Q: The target is a CRISPR type III-associated protein domain-containing protein from Megamonas, possibly just one domain of it, and the binder is a nanobody.

Target: MGIYKIKIIAKSSLLLATNKSDITIDTQVIHDRYGMPYFPAKRFKGLLYESALEMAEISQEKWITIKEIDELFGISDSESNIRMENFYLPNYEQMCKDWQYLNNQYKGIFTKQSVLELYTDIRFQTAIDKETGTAKSTSLYNMQVIDQGTEFEGAIELVKDTDENLLILILALKNLRFVGAKRNRGYGEIYCKWENNEDRYNEVLNKLKNRVI

Starting nanobody: QVKLEESGGGSVQTGGSLRLTCAASGRTDGILAMGWFRQAPGKEREFVSGIRLIIGDTGYADSVKGRFTISRDNAKNTVDLQMNSLKPEDTAIYYCAASENGHFAPSEDYYDYWGQGTQVTVSS

This is the structural model for those sequences.
Amino acid sequence: MGIYKIKIIAKSSLLLATNKSDITIDTQVIHDRYGMPYFPAKRFKGLLYESALEMAEISQEKWITIKEIDELFGISDSESNIRMENFYLPNYEQMCKDWQYLNNQYKGIFTKQSVLELYTDIRFQTAIDKETGTAKSTSLYNMQVIDQGTEFEGAIELVKDTDENLLILILALKNLRFVGAKRNRGYGEIYCKWENNEDRYNEVLNKLKNRVI
Amino acid sequence: QVKLEESGGGSVQTGGSLRLTCAASGRTDGILAMGWFRQAPGKEREFVSGIRLIIGDTGYADSVKGRFTISRDNAKNTVDLQMNSLKPEDTAIYYCAASENGHFAPSEDYYDYWGQGTQVTVSS
Repeated sequence: MGIYKIKIIAKSSLLLATNKSDITIDTQVIHDRYGMPYFPAKRFKGLLYESALEMAEISQEKWITIKEIDELFGISDSESNIRMENFYLPNYEQMCKDWQYLNNQYKGIFTKQSVLELYTDIRFQTAIDKETGTAKSTSLYNMQVIDQGTEFEGAIELVKDTDENLLILILALKNLRFVGAKRNRGYGEIYCKWENNEDRYNEVLNKLKNRVI
Repeated sequence: QVKLEESGGGSVQTGGSLRLTCAASGRTDGILAMGWFRQAPGKEREFVSGIRLIIGDTGYADSVKGRFTISRDNAKNTVDLQMNSLKPEDTAIYYCAASENGHFAPSEDYYDYWGQGTQVTVSS
């Protein structure tokens, strides 16, 4: 089994939204019980899957194949060979202790919402009319975004740590640059940084370069 | 779906040691963190220790740091709590907890699954 530490860096403000809103915010950021934003494992896994499919298409399946990708991600009836954690803010254990203490000592002040506001900002945006490509005449809405420069840390485990499975992960991570719809390119830019096992990463990537080139 | 069973509790004198084990069974592939809580008579349940099952990071409450050691065996789906230099204040029911979130936290509602608890008694 291979364990790979990944850091997700917000290169622009991120909209990692729930489908729920509160009274004052039309779109709210996904957050934990303490109010801290996080990157859900299920959402990141879906993004990696789509990124891997893009790499298969780009290479006309010469680098990696759709069949190999589907086996890795457990899309058919097979068990997934990839496991991942939710990605949390750096120093998460200490931050949980600190927010728990403050919530207990200052009830009503350090709430889930007030903590969330420390990691986020409110943006006002006009809805785009898809037929015209212009702003809707009466629509201005607010949305909560995760601040640019925010880092999330987590691990990805390859249950079968083969060169083929690692290559899929490498290419998917290198290609994954945005979270959200393409028309939202002012938001959602990310960089996925590989934090360990650099020798194995380079070995597998160089084998691909030597075969293709 | 997930079942947690604690073992290894009992009575010991001050300065003694005990080793608790939590065994996870059922659909455990979604369990990414485990931890220990304890509840003394008349007190709220409190965090003792936690471990991330993929990456191996550990954490401890200040009251047990340096005396208790949490460890894992992913092949057996078990987590152990080695408790050394035990004090009467460590007397409590110890509960195993598990999370699908990949991290541990001091709040009880962070955890998805709970064991029934095992009694630890430390006499003077």

Where do they meet?

A: The nanobody's CDR2 loop lies against target Lys5 and Arg83, both in strands, and nearby Glu85, while CDR1 also reaches that arginine. CDR3 covers target loop residues Arg33, Tyr34 and Tyr88, along with a helical stretch from Tyr92 to Gln100. Numbering is sequential along each chain and follows no antibody scheme. All structures and binding outcomes here are computational predictions, not measured results.

Q: What does Asn101→Thr in CDR3 do?

A: It scores level with the parent, meaning the best design so far, and is not kept. Asparagine makes a backbone hydrogen bond to target Tyr88. Threonine instead rests against that tyrosine and bonds backbone to backbone with target Asn86, apparently an even trade.

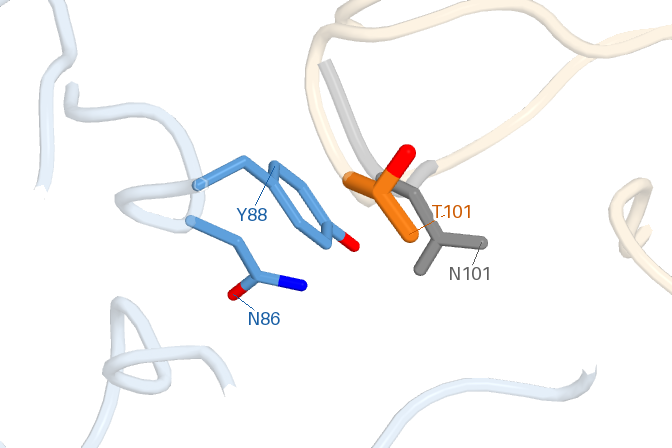
Binder Asn101→Thr beside target Asn86 and Tyr88, with the old side chain gray, the new one orange and target residues blue. In every panel, a dashed line is a polar contact in that particular model; some don't hold up in repeat predictions, and the text doesn't count them.

Q: And Phe104→Ser, in the same loop?

A: This substitution is predicted to diminish binding, so phenylalanine stays. Its ring lies against target Glu93, whereas serine finds no lasting partner. Binder Pro106 also loses touch with target Gln100, and binder Ser107 loses its backbone hydrogen bond to target Tyr34. The ring may help position this whole stretch of CDR3.

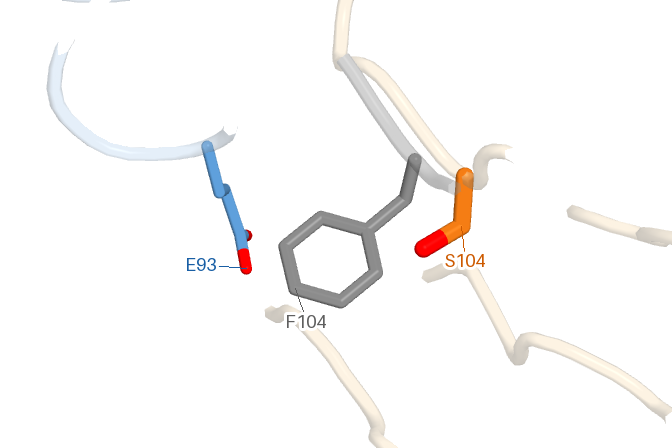
Binder Phe104→Ser beside target Glu93.

Q: How does Asp57→Thr in CDR2 fare?

A: The variant scores above the parent and replaces it. Neither aspartate nor threonine has a stable contact with the target here, so the contacts don't explain the gain.

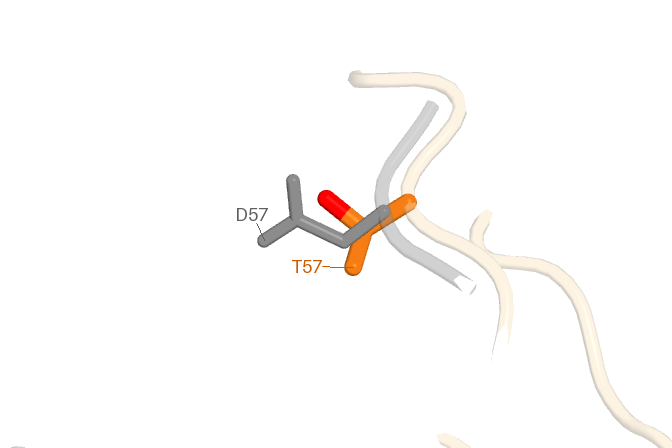
Binder Asp57→Thr, with no target residue near enough to show.

Q: What about Tyr110→Thr in CDR3?

A: It scores far below the parent and is dropped. Tyrosine presses against target Tyr34 and Tyr92 and hydrogen-bonds to target Tyr88 and Tyr92, while threonine holds none of these. Binder His103 also comes away from target Glu93, and binder Ser107 loses its backbone bond to target Tyr34. New polar contacts appear elsewhere, but they seem unable to replace a large ring among the target's tyrosines.

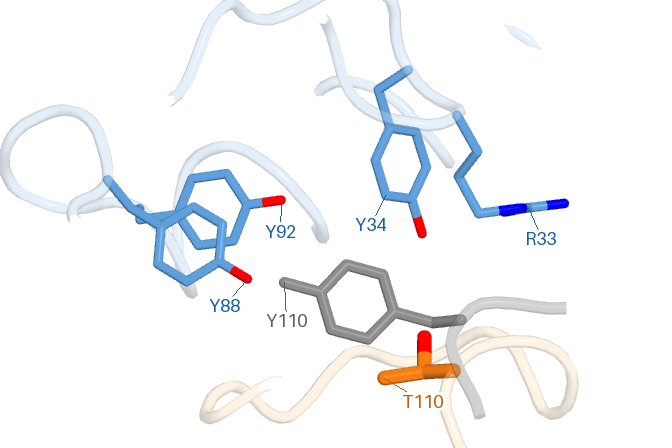
Binder Tyr110→Thr with target Arg33, Tyr34, Tyr88 and Tyr92.

Q: What happens with Ile54→Leu in CDR2?

A: Leucine is predicted to boost binding, and it joins Thr57 in the parent. Isoleucine touches target Arg83, Met84, Glu85 and Glu157. Leucine keeps the glutamates but exchanges the others for target Ile3 and Ala155. It is the same size but branches farther from the backbone, which may suit that nonpolar patch.

Changes elsewhere could contribute too. Binder Leu32 meets target Glu85, framework Asp62 of the binder forms a salt bridge with target Lys97, and binder His103 hydrogen-bonds to target Glu93, although binder Asn101 loses its bond to target Tyr88.

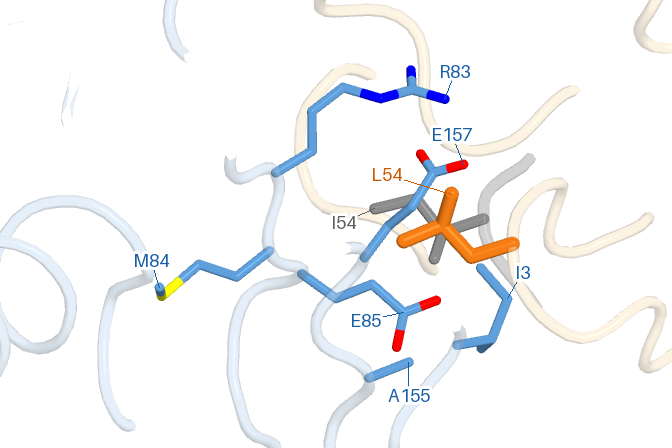
Binder Ile54→Leu among target Ile3, Arg83, Met84, Glu85, Ala155 and Glu157.

Q: And Gly102→Pro in CDR3?

A: That variant scores far below the parent, so glycine remains. Glycine only grazes target Glu85, and with proline the model cannot place the nanobody reliably, leaving no new contacts to interpret. Perhaps the loop needs a backbone shape that glycine allows and proline's ring forbids.

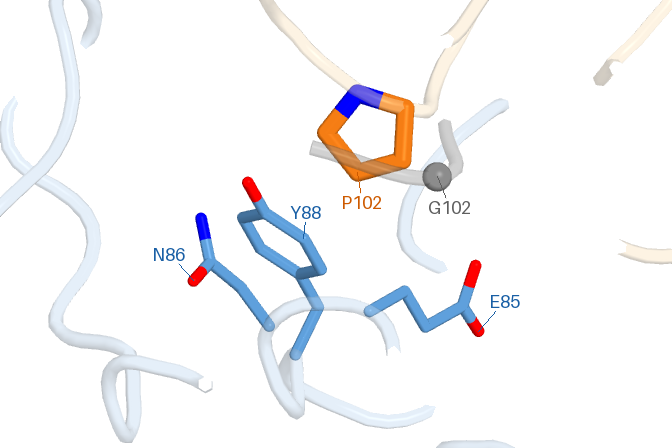
Binder Gly102→Pro near target Glu85, Asn86 and Tyr88.

Q: How about its neighbor, His103→Lys?

A: Predicted binding is essentially unchanged, and histidine is retained. Lysine still lies against target Tyr88 and Tyr92 but lacks histidine's hydrogen bond to target Glu93. Other binder residues pick up contacts with target Ala41, Met84 and Ala155, so that bond may be either dispensable or compensated for.

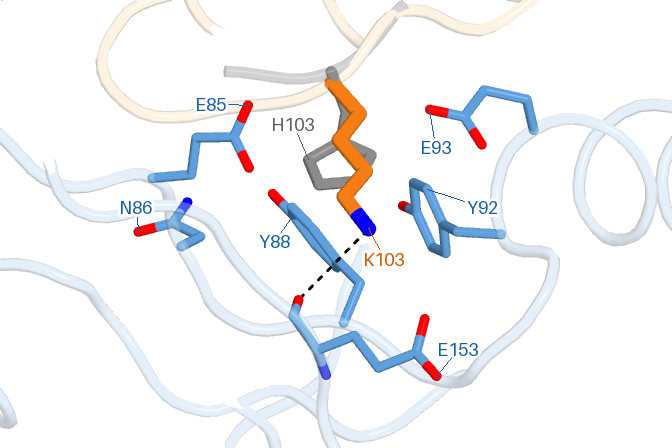
Binder His103→Lys with target residues including Tyr88, Tyr92 and Glu93.

Q: Back in CDR2, what does Leu54→Arg do?

A: It is predicted to diminish binding sharply and is discarded. Leucine fits against target Ile3, Glu85, Ala155 and Glu157, while the arginine variant yields no trustworthy arrangement of the complex. The glutamates might look inviting for a positive charge, but a plausible reading is that this spot prefers a compact, nonpolar side chain.

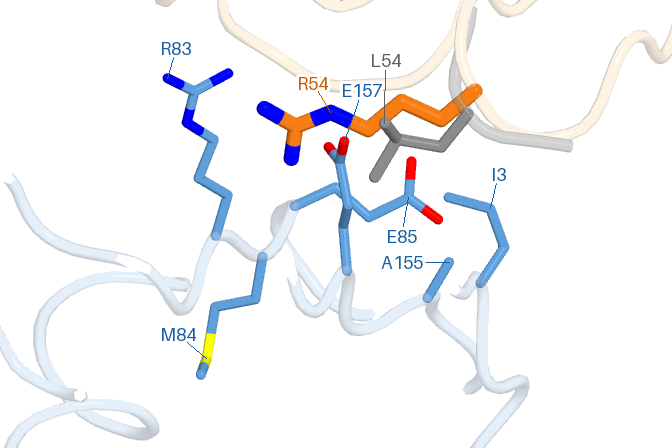
Binder Leu54→Arg with target residues including Ile3, Glu85, Ala155 and Glu157.

Q: What about Tyr110→Phe in CDR3?

A: Phenylalanine scores above the parent and is carried forward with Thr57 and Leu54. Removing the hydroxyl gives up hydrogen bonds to target Tyr88 and Tyr92, and contact with target Arg33 goes too. The ring now sits against both tyrosines, and binder Leu32 gains contact with target Arg83. Together with the threonine result, this suggests that the ring is what matters. A hydroxyl must shed water to enter an interface, and its new bonds may not repay that cost.

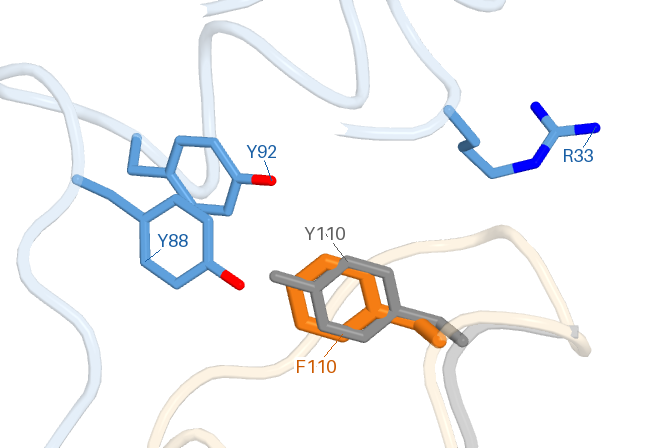
Binder Tyr110→Phe beside target Arg33, Tyr88 and Tyr92.

Q: How does Pro106→Leu, also in CDR3, compare?

A: It scores far below the parent, which keeps its proline. Proline nestles against target Cys96, Lys97 and Gln100 on the helix, whereas leucine retains only the lysine. Binder Asn101 gains a hydrogen bond to target Asn86, but binder Arg52, His103 and Ala105 lose links to target Glu93, Asn86 and Tyr34, respectively. Proline probably provides both a close fit and a rigid turn that positions its neighbors.

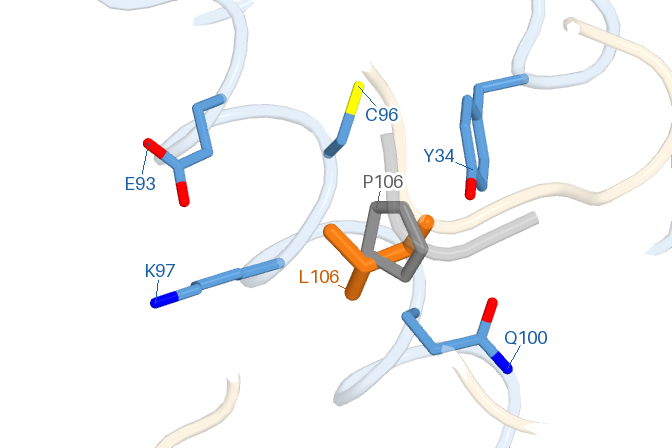
Binder Pro106→Leu with target Tyr34, Glu93, Cys96, Lys97 and Gln100.

Q: And Leu54→Phe in CDR2?

A: This substitution is predicted to diminish binding greatly, so leucine stays. Phenylalanine keeps target Glu85 and Glu157 but leaves target Ile3 and Ala155 for Arg83 and Met84, the partners isoleucine has. Binder Leu32 loses target Arg83, and binder Asn101 rearranges, giving up its backbone pairing with target Asn86. Being nonpolar seems insufficient here, and the ring may be too bulky to sit as leucine does.

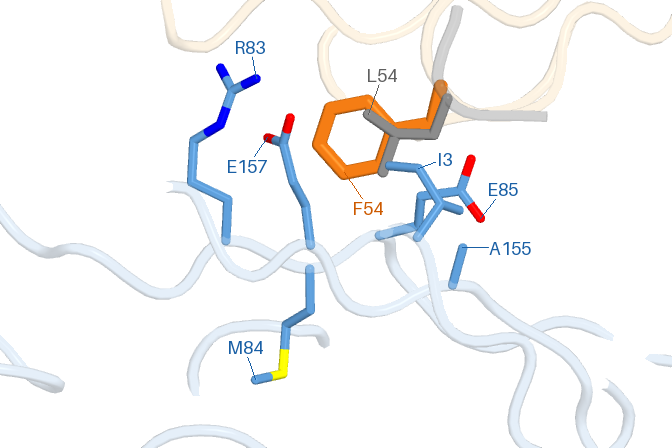
Binder Leu54→Phe among target Ile3, Arg83, Met84, Glu85, Ala155 and Glu157.

Q: What does Asp29→Ser do in CDR1?

A: The variant scores about even with the parent and is not adopted. Both residues make a backbone hydrogen bond to target Arg83, which may be why removing the side chain's charge matters little.

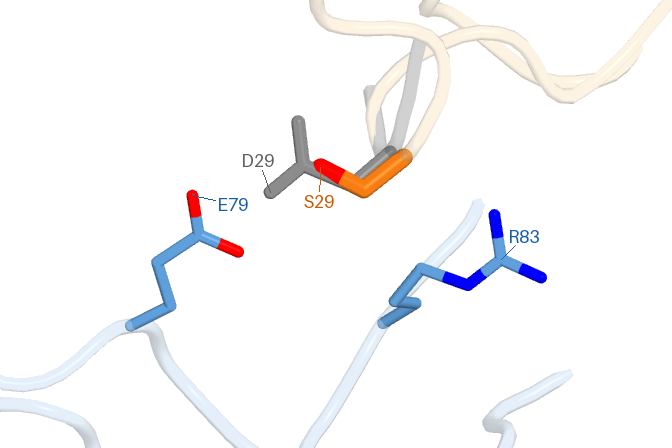
Binder Asp29→Ser near target Glu79 and Arg83.

Q: What about Ser107→His in CDR3?

A: Predicted binding hardly moves, and serine remains. Serine touches and hydrogen-bonds to target Arg33, with a backbone bond to target Tyr34. Histidine touches and hydrogen-bonds to both, so the larger side chain seems to fit without adding a net benefit.

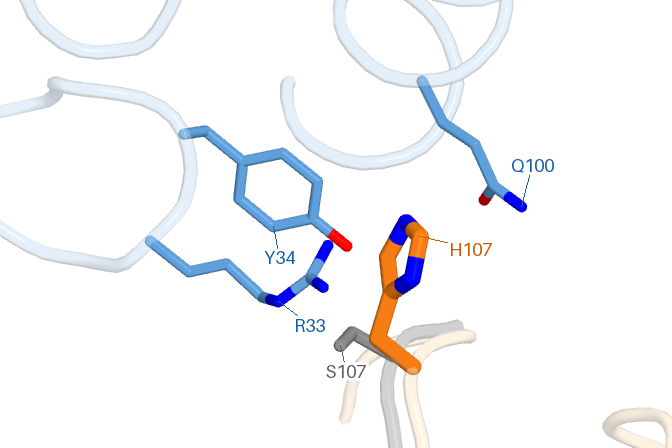
Binder Ser107→His with target Arg33, Tyr34 and Gln100.

Q: How does Asn101→Asp in CDR3 fare?

A: It scores below the parent and is set aside. In this parent, asparagine rests on target Asn86 and pairs with its backbone. Aspartate preserves that, adds hydrogen bonds to target Asn86 and Tyr88, and touches the tyrosine, while binder Leu32 loses target Arg83. Since neutral threonine is tolerated in the starting design, the cost may come from placing a charge in the interface.

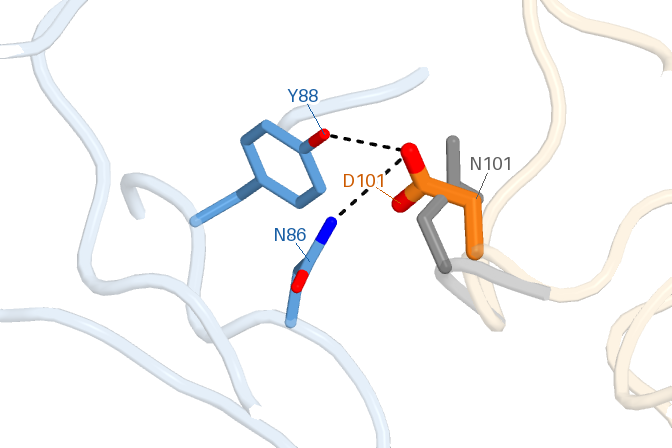
Binder Asn101→Asp beside target Asn86 and Tyr88.

Q: And Ile55→Arg in CDR2?

A: Arginine is predicted to diminish binding by a wide margin and is not kept. Isoleucine simply leans on target Lys5. Arginine keeps that contact and adds others, including salt bridges with target Glu153 and Glu195 and hydrogen bonds to the backbone of target Ile6 and Gly154.

However, binder Leu54 shifts from target Ile3 to Arg83, binder Leu32 loses that arginine, and binder Arg52 trades its salt bridge with target Glu93 for bonds to the target's backbone. The new polar contacts may come at the price of unseating CDR2.

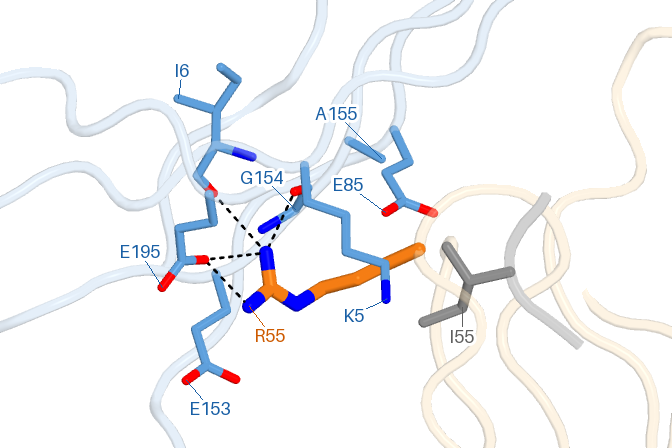
Binder Ile55→Arg with target residues including Lys5, Ile6, Glu153, Gly154 and Glu195.

Q: Which design comes out best overall?

A: The one carrying Ile54→Leu + Asp57→Thr + Tyr110→Phe. It scores far above the starting nanobody, and its interface is predicted with confidence.

Final nanobody: QVKLEESGGGSVQTGGSLRLTCAASGRTDGILAMGWFRQAPGKEREFVSGIRLLIGTTGYADSVKGRFTISRDNAKNTVDLQMNSLKPEDTAIYYCAASENGHFAPSEDFYDYWGQGTQVTVSS

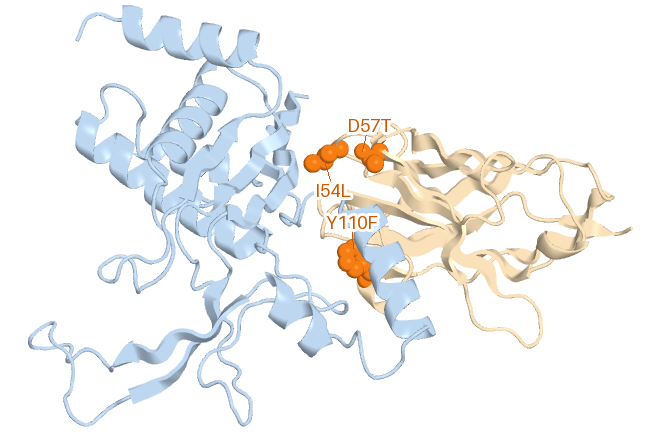
The whole final complex, with the target pale blue, the binder pale orange and the side chains that differ from the start as orange spheres.

Q: What does this target want from a binder?

A: On the target's strands, the predictions favor medium-sized aliphatic side chains: binder Leu54 against target Ile3 and Ala155, and binder Ile55 against target Lys5. In CDR3 they favor rings, with binder Phe110 against target Tyr88 and Tyr92, and binder Phe104 and Pro106 on the helix. They also prefer glycine to proline at binder position 102 and, for no evident reason, threonine to aspartate at 57.

Modelled salt bridges join binder Arg52 to target Glu85 and Glu93, binder Asp62 to target Lys97, and binder Asp109 to target Arg33, though no variant tests them directly. Binder positions 29, 103 and 107 tolerate the substitutions tried, and 101 accepts threonine.

In the binder, the predictions disfavor small polar residues at 104 or 110, leucine at 106, phenylalanine at 54, arginine at 54 or 55, and aspartate at 101. Overall they favor well-fitted packing over added charges, even where a charge brings extra hydrogen bonds or salt bridges.